The binder covers a largely hydrophobic patch on an archaeal BFD-like [2Fe-2S]-binding domain-containing protein. The patch is built from helices and a loop, with a strand and an acidic turn at one edge and a polar helix at another.

Target sequence: MTSKVKVNMRLCGKTHHIAVDMMEDGTFSCKIDSDCVNVQEFSEGLEKITLVDLTDKAKSGIVDRYCNCRMSANCLAPAGVISAGWMEAGMISRNNARRNKTNDVEFVVD

Starting design, an 87-residue helical minibinder: HREFFEKNLEIDPEEAERLFDKKVEKFDKVLDDYERKNGKKPTPRRTQRLMEGFFEENSDEMDDFFGDNEQDEQNFRMEFTKEFLLR

A model of the two together, with the target as the first chain:
């Protein structure tokens, strides 16, 4: 079964459609459908993700890609990959995800 | 597992460990039953699918224990997943 997350970057106007699927060996395949060249570059290093990549920030290949790609530090695509991976691994309850729908970063401006 | 719960959960780590040990024991029986019926251990992917079904069947107890503390539930689930998929 595939777990999906949509990342809506309102300021740049991009939407990243992230799909993560657990393989038979327990690794994860991540595909990102995005018009953003930098997110596309980020996704090219994510075809095989491990549970360690999803859970140990210090050793995460996801974090490493984020640090070494030209994507904006403000981009939420890396968080989207981790969130979809957590749901695919069962670390986020599908019922909780369905009930809450989103985690967001809301600007608070007077 | 106790050290993880003490460090990462807001709820009582001793109660969380008690629930964890109980659920580990029950899920081990699910895996044993699978092996008995199928003649082989489940793959990691199959193990995750069994685990998802297991938590769905146990959702009332999980909801009772964690209530609205979804972060603690996620941390609990992460530790449970590591127990069975990083062996």
């Amino acid at each position: 079964m595939t777990s999906k997350v949509k990342v809506n970057m309102r300021l740049c106007g991009k939407t990243h459609h992230i799909a993560v699927d657990m393989m038979e060996d327990g690794t994860f395949s991540c595909k990102i459908d995005s018009d953003c060249v930098n997110v596309q570059e980020f996704s090219e290093g994510l075809e095989k993700i491990t549970l360690v990549d999803l859970t140990d920030k210090a050793k995460s290949g996801i974090v490493d890609r984020y640090c070494n790609c030209r994507m904006s530090a403000n981009c939420l695509a890396p968080a989207g990959v981790i969130s979809a991976g957590w749901m695919e691994a069962g670390m986020i309850s599908r019922n909780n995800a369905r009930r809450n729908k989103t985690n967001d970063v809301e600007f608070v401006v007077d | 597992h106790r050290e993880f719960f003490e460090k990462n959960l807001e709820i009582d780590p001793e109660e969380a460990e008690r629930l964890f040990d109980k659920k580990v024991e029950k899920f081990d029986k699910v895996l044993d039953d699978y092996e008995r019926k199928n003649g082989k251990k489940p793959t990691p992917r199959r193990t995750q699918r069994l685990m998802e079904g297991f938590f769905e069947e146990n959702s009332d107890e999980m909801d009772d224990f964690f209530g609205d503390n979804e972060q603690d539930e996620q941390n609990f689930r992460m530790e449970f997943t590591k127990e069975f998929l990083l062996r």

All structures and binding effects here come from computational prediction, not experiment.

Binder helix 3 meets target M22 to G26, E88 and A89, while binder helix 4 lies across target L51, T55, W86 and M91 and reaches N96. Each trial makes substitutions in the reference, the best binder so far, and only an improvement is carried forward.

## Trial 1

P44R+Q74L+R77Y+K82Q is predicted to impair binding. The original residues touch the target at D25 and G26, W86, the G90 to S93 loop, and T55, respectively. The variant cannot be placed reliably, so its contacts are unknown and no single substitution can be blamed.

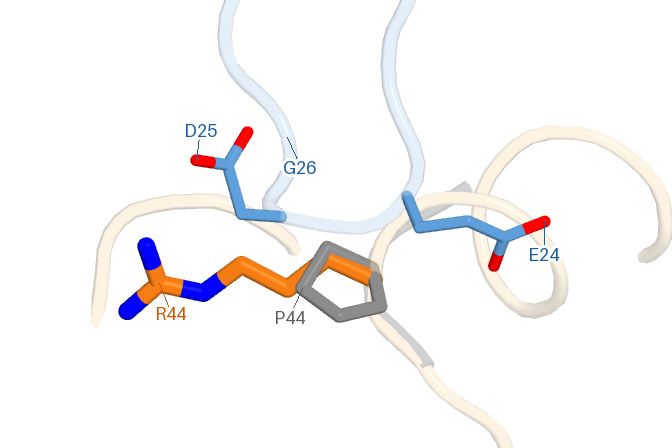
P44R laid onto the earlier design's pose near target E24, D25 and G26, with the old side chain gray, the new one orange and target residues blue. These views use one predicted model apiece and draw its polar contacts as dashes; only those that persist from model to model count as bonds in the text.

## Trial 2

With E70L, predicted binding is improved, and the variant becomes the reference. The helix 4 glutamate packs against target N96, forms a salt bridge with R99 and hydrogen-bonds to N100; leucine only grazes N96 and N100. These contacts do not explain the gain, though exposed polar pairs may be worth little in competition with water.

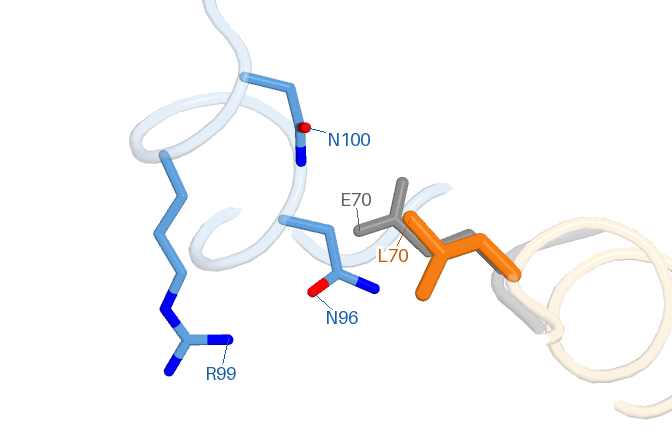
E70L beside target N96, R99 and N100.

## Trial 3

The P44K+Q48K+E52W+Q74I variant is predicted to bind worse. No dependable model of its complex emerges. E52W removes the charge that pairs with target R94 while the lysines add positive charge to the same binder helix, a plausible cost that cannot be separated from the other changes.

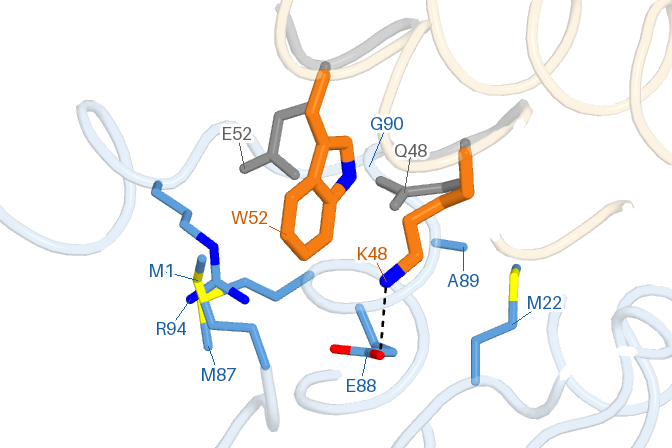
Q48K and E52W near target M22, E88, A89 and R94.

## Trial 4

Q74F reduces predicted binding. Glutamine on helix 4 rests against target W86 and I92, whereas phenylalanine makes only marginal contact with those residues and M91. Despite the hydrophobic neighbors, the rigid ring probably has the wrong shape to settle here.

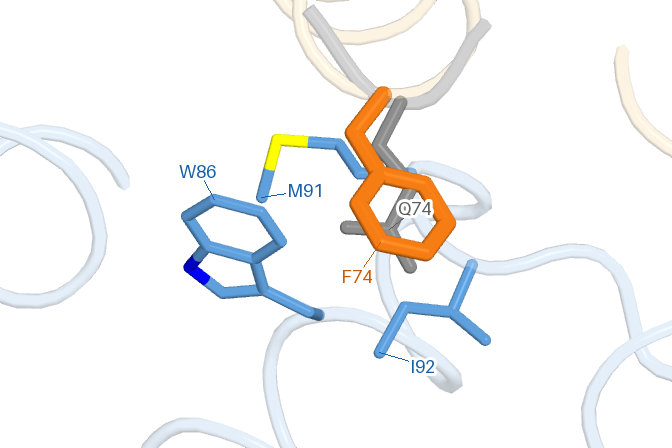
Q74F with target W86, M91 and I92.

## Trial 5

Q48V is predicted to improve binding and is carried forward. Valine on helix 3 keeps glutamine's packing against target M22 and A89 but gives up its hydrogen bond to the E88 backbone. Binder R49 now bonds to that backbone and binder E52 meets target G90, although binder K82 leaves target T55. A compact nonpolar side chain seems to suit the methionine and alanine surface and may help the helix seat itself.

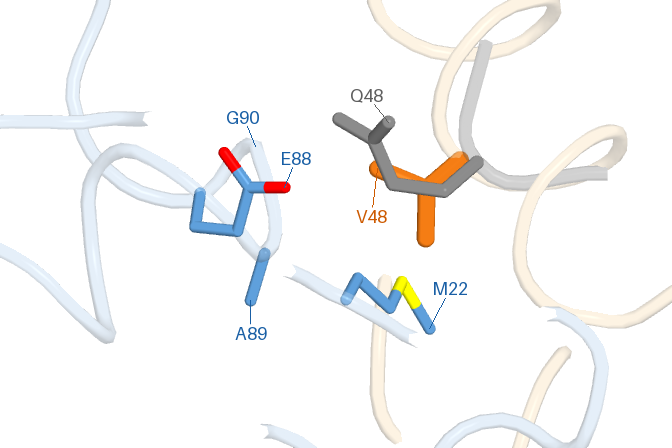
Q48V among target M22, E88, A89 and G90.

## Trial 6

Predicted binding is greatly reduced by K82P. Lysine only skims target L51 and T55, and proline actually packs against L51. However, binder E52, L70 and M78 lose their respective contacts with target G90, N96 and T55, even as binder Q74 gains one with target W86. Proline lacks the amide hydrogen a helix needs, so it likely distorts helix 4.

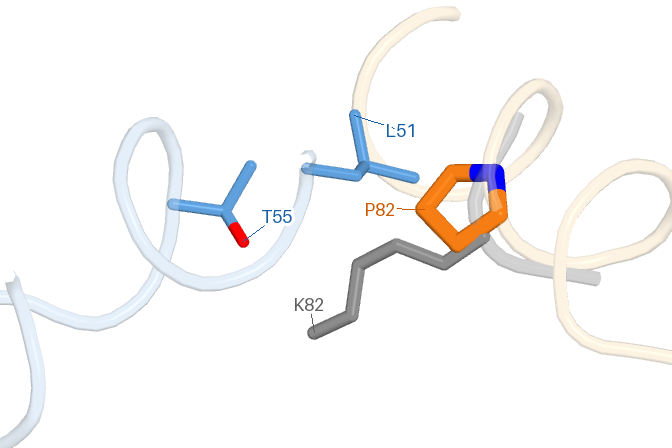
K82P next to target L51 and T55.

## Trial 7

V24A leaves predicted binding essentially unchanged and is not kept. Neither side chain at this helix 2 position has lasting contact with the target. Binder L85 gains packing against target L51, without evident benefit.

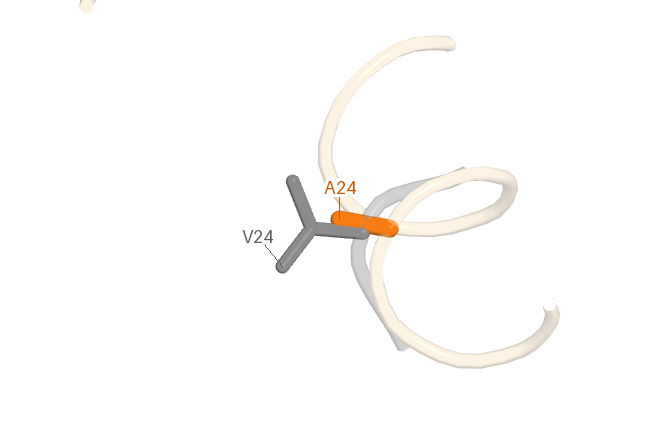
V24A, with no target residue near enough to draw.

## Trial 8

The F65V variant is predicted to bind about as well as the reference, which stays. This part of helix 3 does not engage the target with either residue. Elsewhere, binder L85 meets target L51, and binder R49 loses its hydrogen bond to the backbone of target M1.

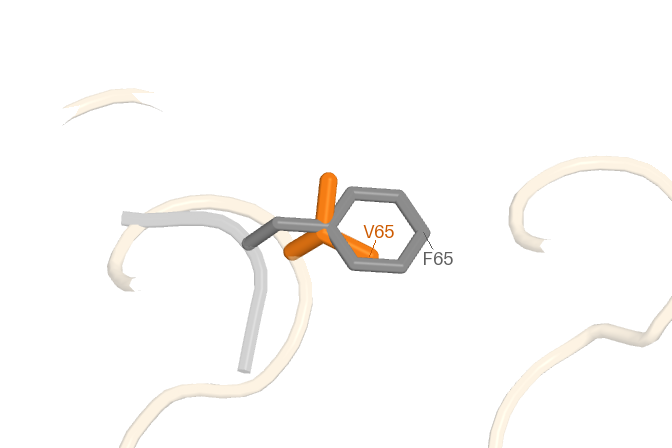
F65V, too far from the target for any of its residues to appear.

## Trial 9

R45K+T81V improves predicted binding, and both substitutions enter the reference. Lysine on helix 3 lies along target M22, M23 and E24 as arginine does, but without the salt bridge to E24. Valine on helix 4 keeps threonine's contacts with target L51 and M91. Exchanging a hydroxyl for a methyl between these nonpolar residues is a plausible source of the gain, but neither substitution is tested alone.

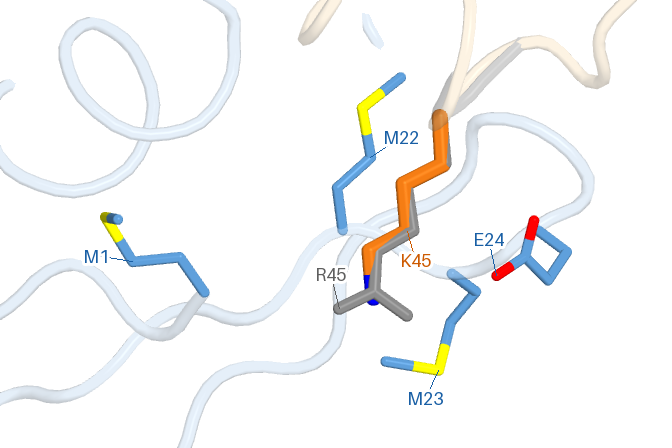
R45K alongside target M22, M23 and E24.

## Trial 10

With K45H, predicted binding is about the same, so lysine stays. Histidine retains contact with target M22 and E24, drops M23 and adds a hydrogen bond to E24, while binder R49 comes to rest on target M1. A polar bond from this position to target E24 appears to add little.

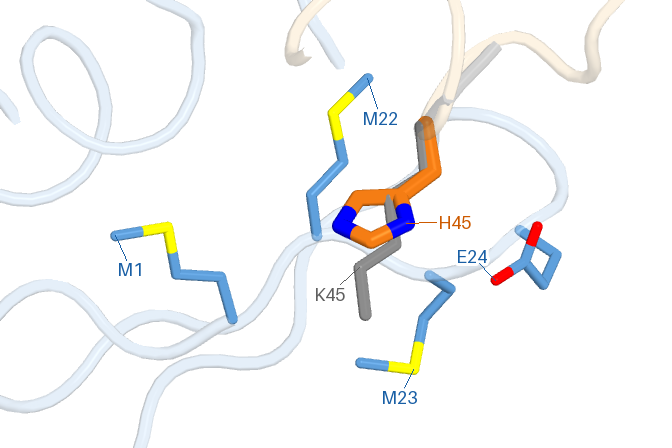
K45H near target M22, M23 and E24.

## Trial 11

L85F is predicted to impair binding. Leucine, at the end of helix 4, just brushes target M22 and L51, and phenylalanine packs against both. The added contact does not account for the loss; the ring may simply be awkward to accommodate.

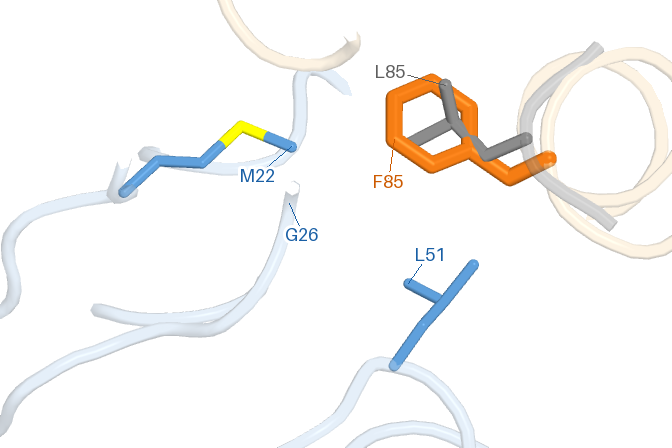
L85F with target M22, G26 and L51.

## Trial 12

The P44R+R77K variant is predicted to bind much worse. Binder R44 preserves proline's packing against target D25 and G26 and adds a main-chain hydrogen bond with E24. Binder R77 hydrogen-bonds to the backbone of target G90 and lies against M91 and S93, but lysine scarcely reaches them. The bond from binder E73 to target N96 also disappears. The losses point toward position 77, where positive charge alone may not replace arginine's flat guanidinium group, though P44R could contribute.

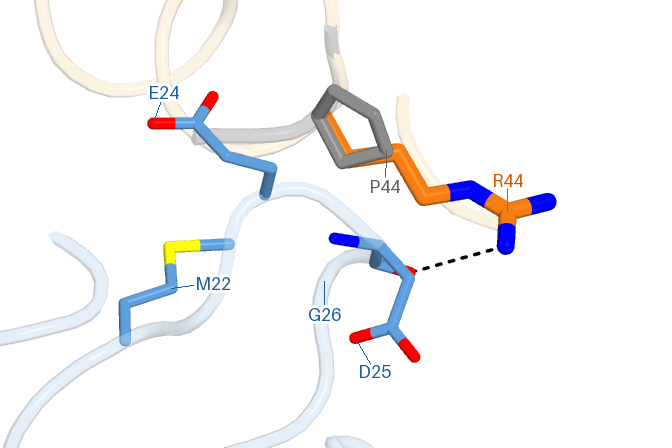
P44R beside target E24, D25 and G26.

## Trial 13

Predicted binding is reduced with R49L+K82R. Binder R49, on helix 3, forms a salt bridge with target E88 and hydrogen-bonds to the backbones of M1 and E88; leucine merely leans on M1. Either residue at binder position 82 only grazes target L51. Losing the polar bonds is the likelier cause, even though leucine removes a like charge near target R94.

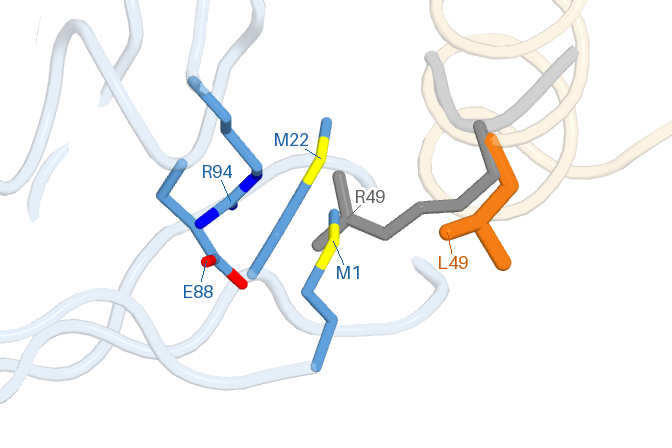
R49L among target M1, E88 and R94.

## Trial 14

R49F+M78R+V81R+K82Q sharply reduces predicted binding, and the variant's position on the target is uncertain. In the reference, binder M78 and V81 together cover target L51, T55, W86 and M91. Burying arginines there would probably be costly, as might losing the bonds of binder R49, but the effects are not separable.

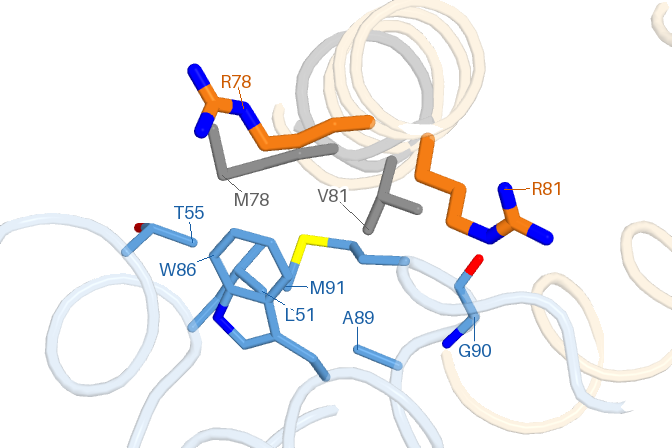
V81R and M78R near target L51, T55, W86 and M91.

## Trial 15

P44N+R77I is predicted to impair binding severely. Asparagine keeps proline's packing and adds hydrogen bonds to the backbones of target E24 and D25. Isoleucine cannot supply arginine's bond to target G90 and hardly meets M91, while binder L70 and E73 part from target N96, and binder Q74 from target I92. As in trial 12, the lost contacts cluster around binder position 77, but proline is again replaced at the same time.

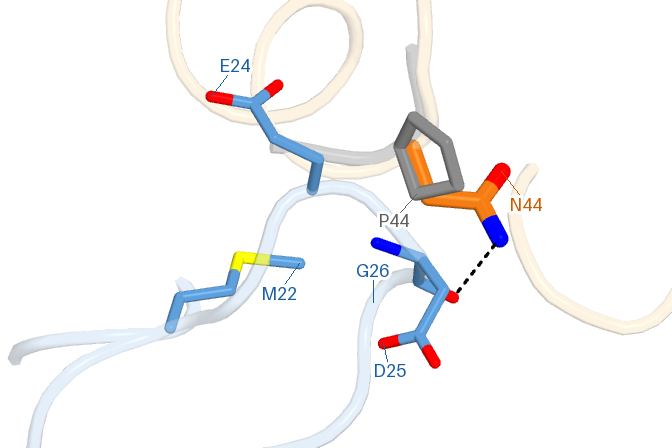
P44N next to target E24, D25 and G26.

## Trial 16

K45Y+E73S makes no appreciable difference to predicted binding and is not adopted. Tyrosine trades lysine's contact with target M23 for M1 and forms hydrogen bonds with the M1 and E24 backbones. Serine on helix 4 loses glutamate's bond to target N96. The effects may cancel, or both may be small.

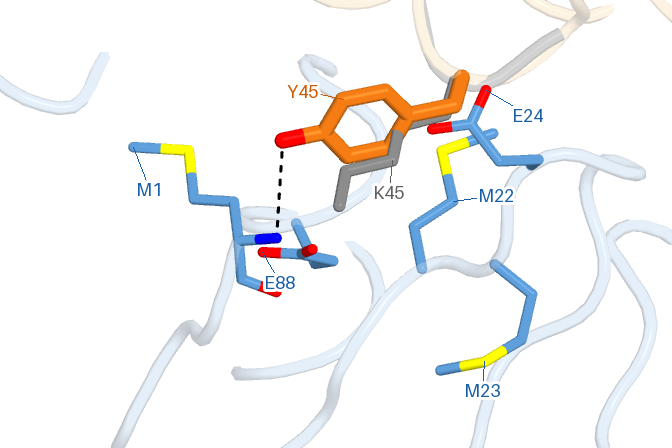
K45Y with target M1, M22 and E24.

## Trial 17

The E25P+Y34F+D64E+Q74N variant is predicted to bind better and becomes the reference. Binder positions 25 and 34 in helix 2, and 64 in helix 3, have no persistent target contact before or after. Asparagine keeps glutamine's packing against target W86 and I92, and binder K82 regains target T55. The shorter amide may fit better, but indirect effects of the other substitutions are also possible.

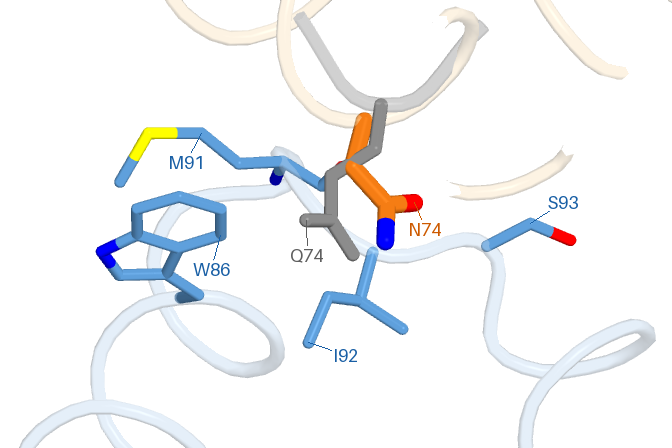
Q74N beside target W86, M91, I92 and S93.

## Trial 18

Predicted binding is effectively unchanged by D32A, so aspartate stays. Neither residue holds a contact with the target from this helix 2 site, which suggests that its charge matters little to the interface.

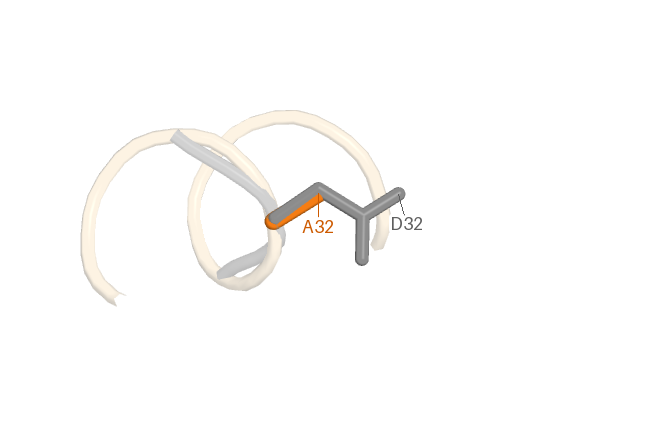
D32A, with no target residue within drawing range.

## What the target wants from a binder

The best design comes from trial 17 and is predicted to bind far better than the start, with a confidently modelled interface. It carries E25P+Y34F+R45K+Q48V+D64E+E70L+Q74N+T81V.

Final sequence: HREFFEKNLEIDPEEAERLFDKKVPKFDKVLDDFERKNGKKPTPKRTVRLMEGFFEENSDEMDEFFGDNLQDENNFRMEFVKEFLLR

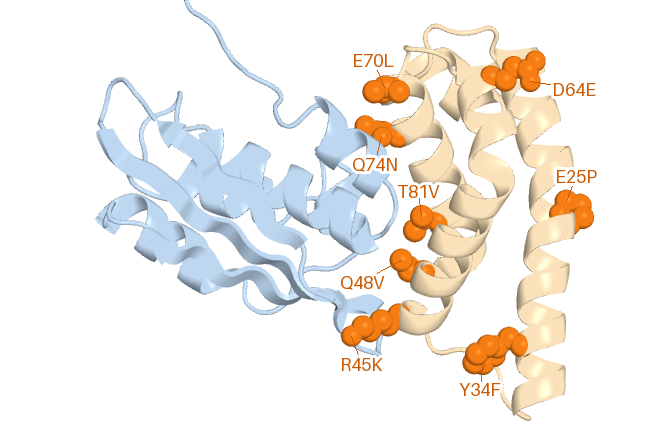
The final complex, with the target pale blue, the binder pale orange and side chains that differ from the start as orange spheres.

The predictions favor modestly sized nonpolar side chains over the hydrophobic patch: binder V48 on target M22 and A89, and binder M78 and V81 across target L51, W86 and M91. Beside them, they favor an amide at binder position 74 against target W86 and I92, and leucine at binder positions 70 and 85.

Among polar contacts, the favored designs keep binder R77 bonded to the backbone of target G90 and binder E52 paired with target R94. They also retain binder P44 at the acidic turn and binder R49, although the latter is not among the final design's steady contacts. These residues are only ever replaced alongside others, so their individual importance is inferred. Binder position 45 is permissive, with lysine, histidine and tyrosine appearing in designs of similar predicted binding.

The predictions argue against phenylalanine at binder positions 74 and 85, proline at 82 within helix 4 and, less certainly, charged residues over the hydrophobic patch. Extra hydrogen bonds at the target's acidic edge do not reliably improve predicted binding.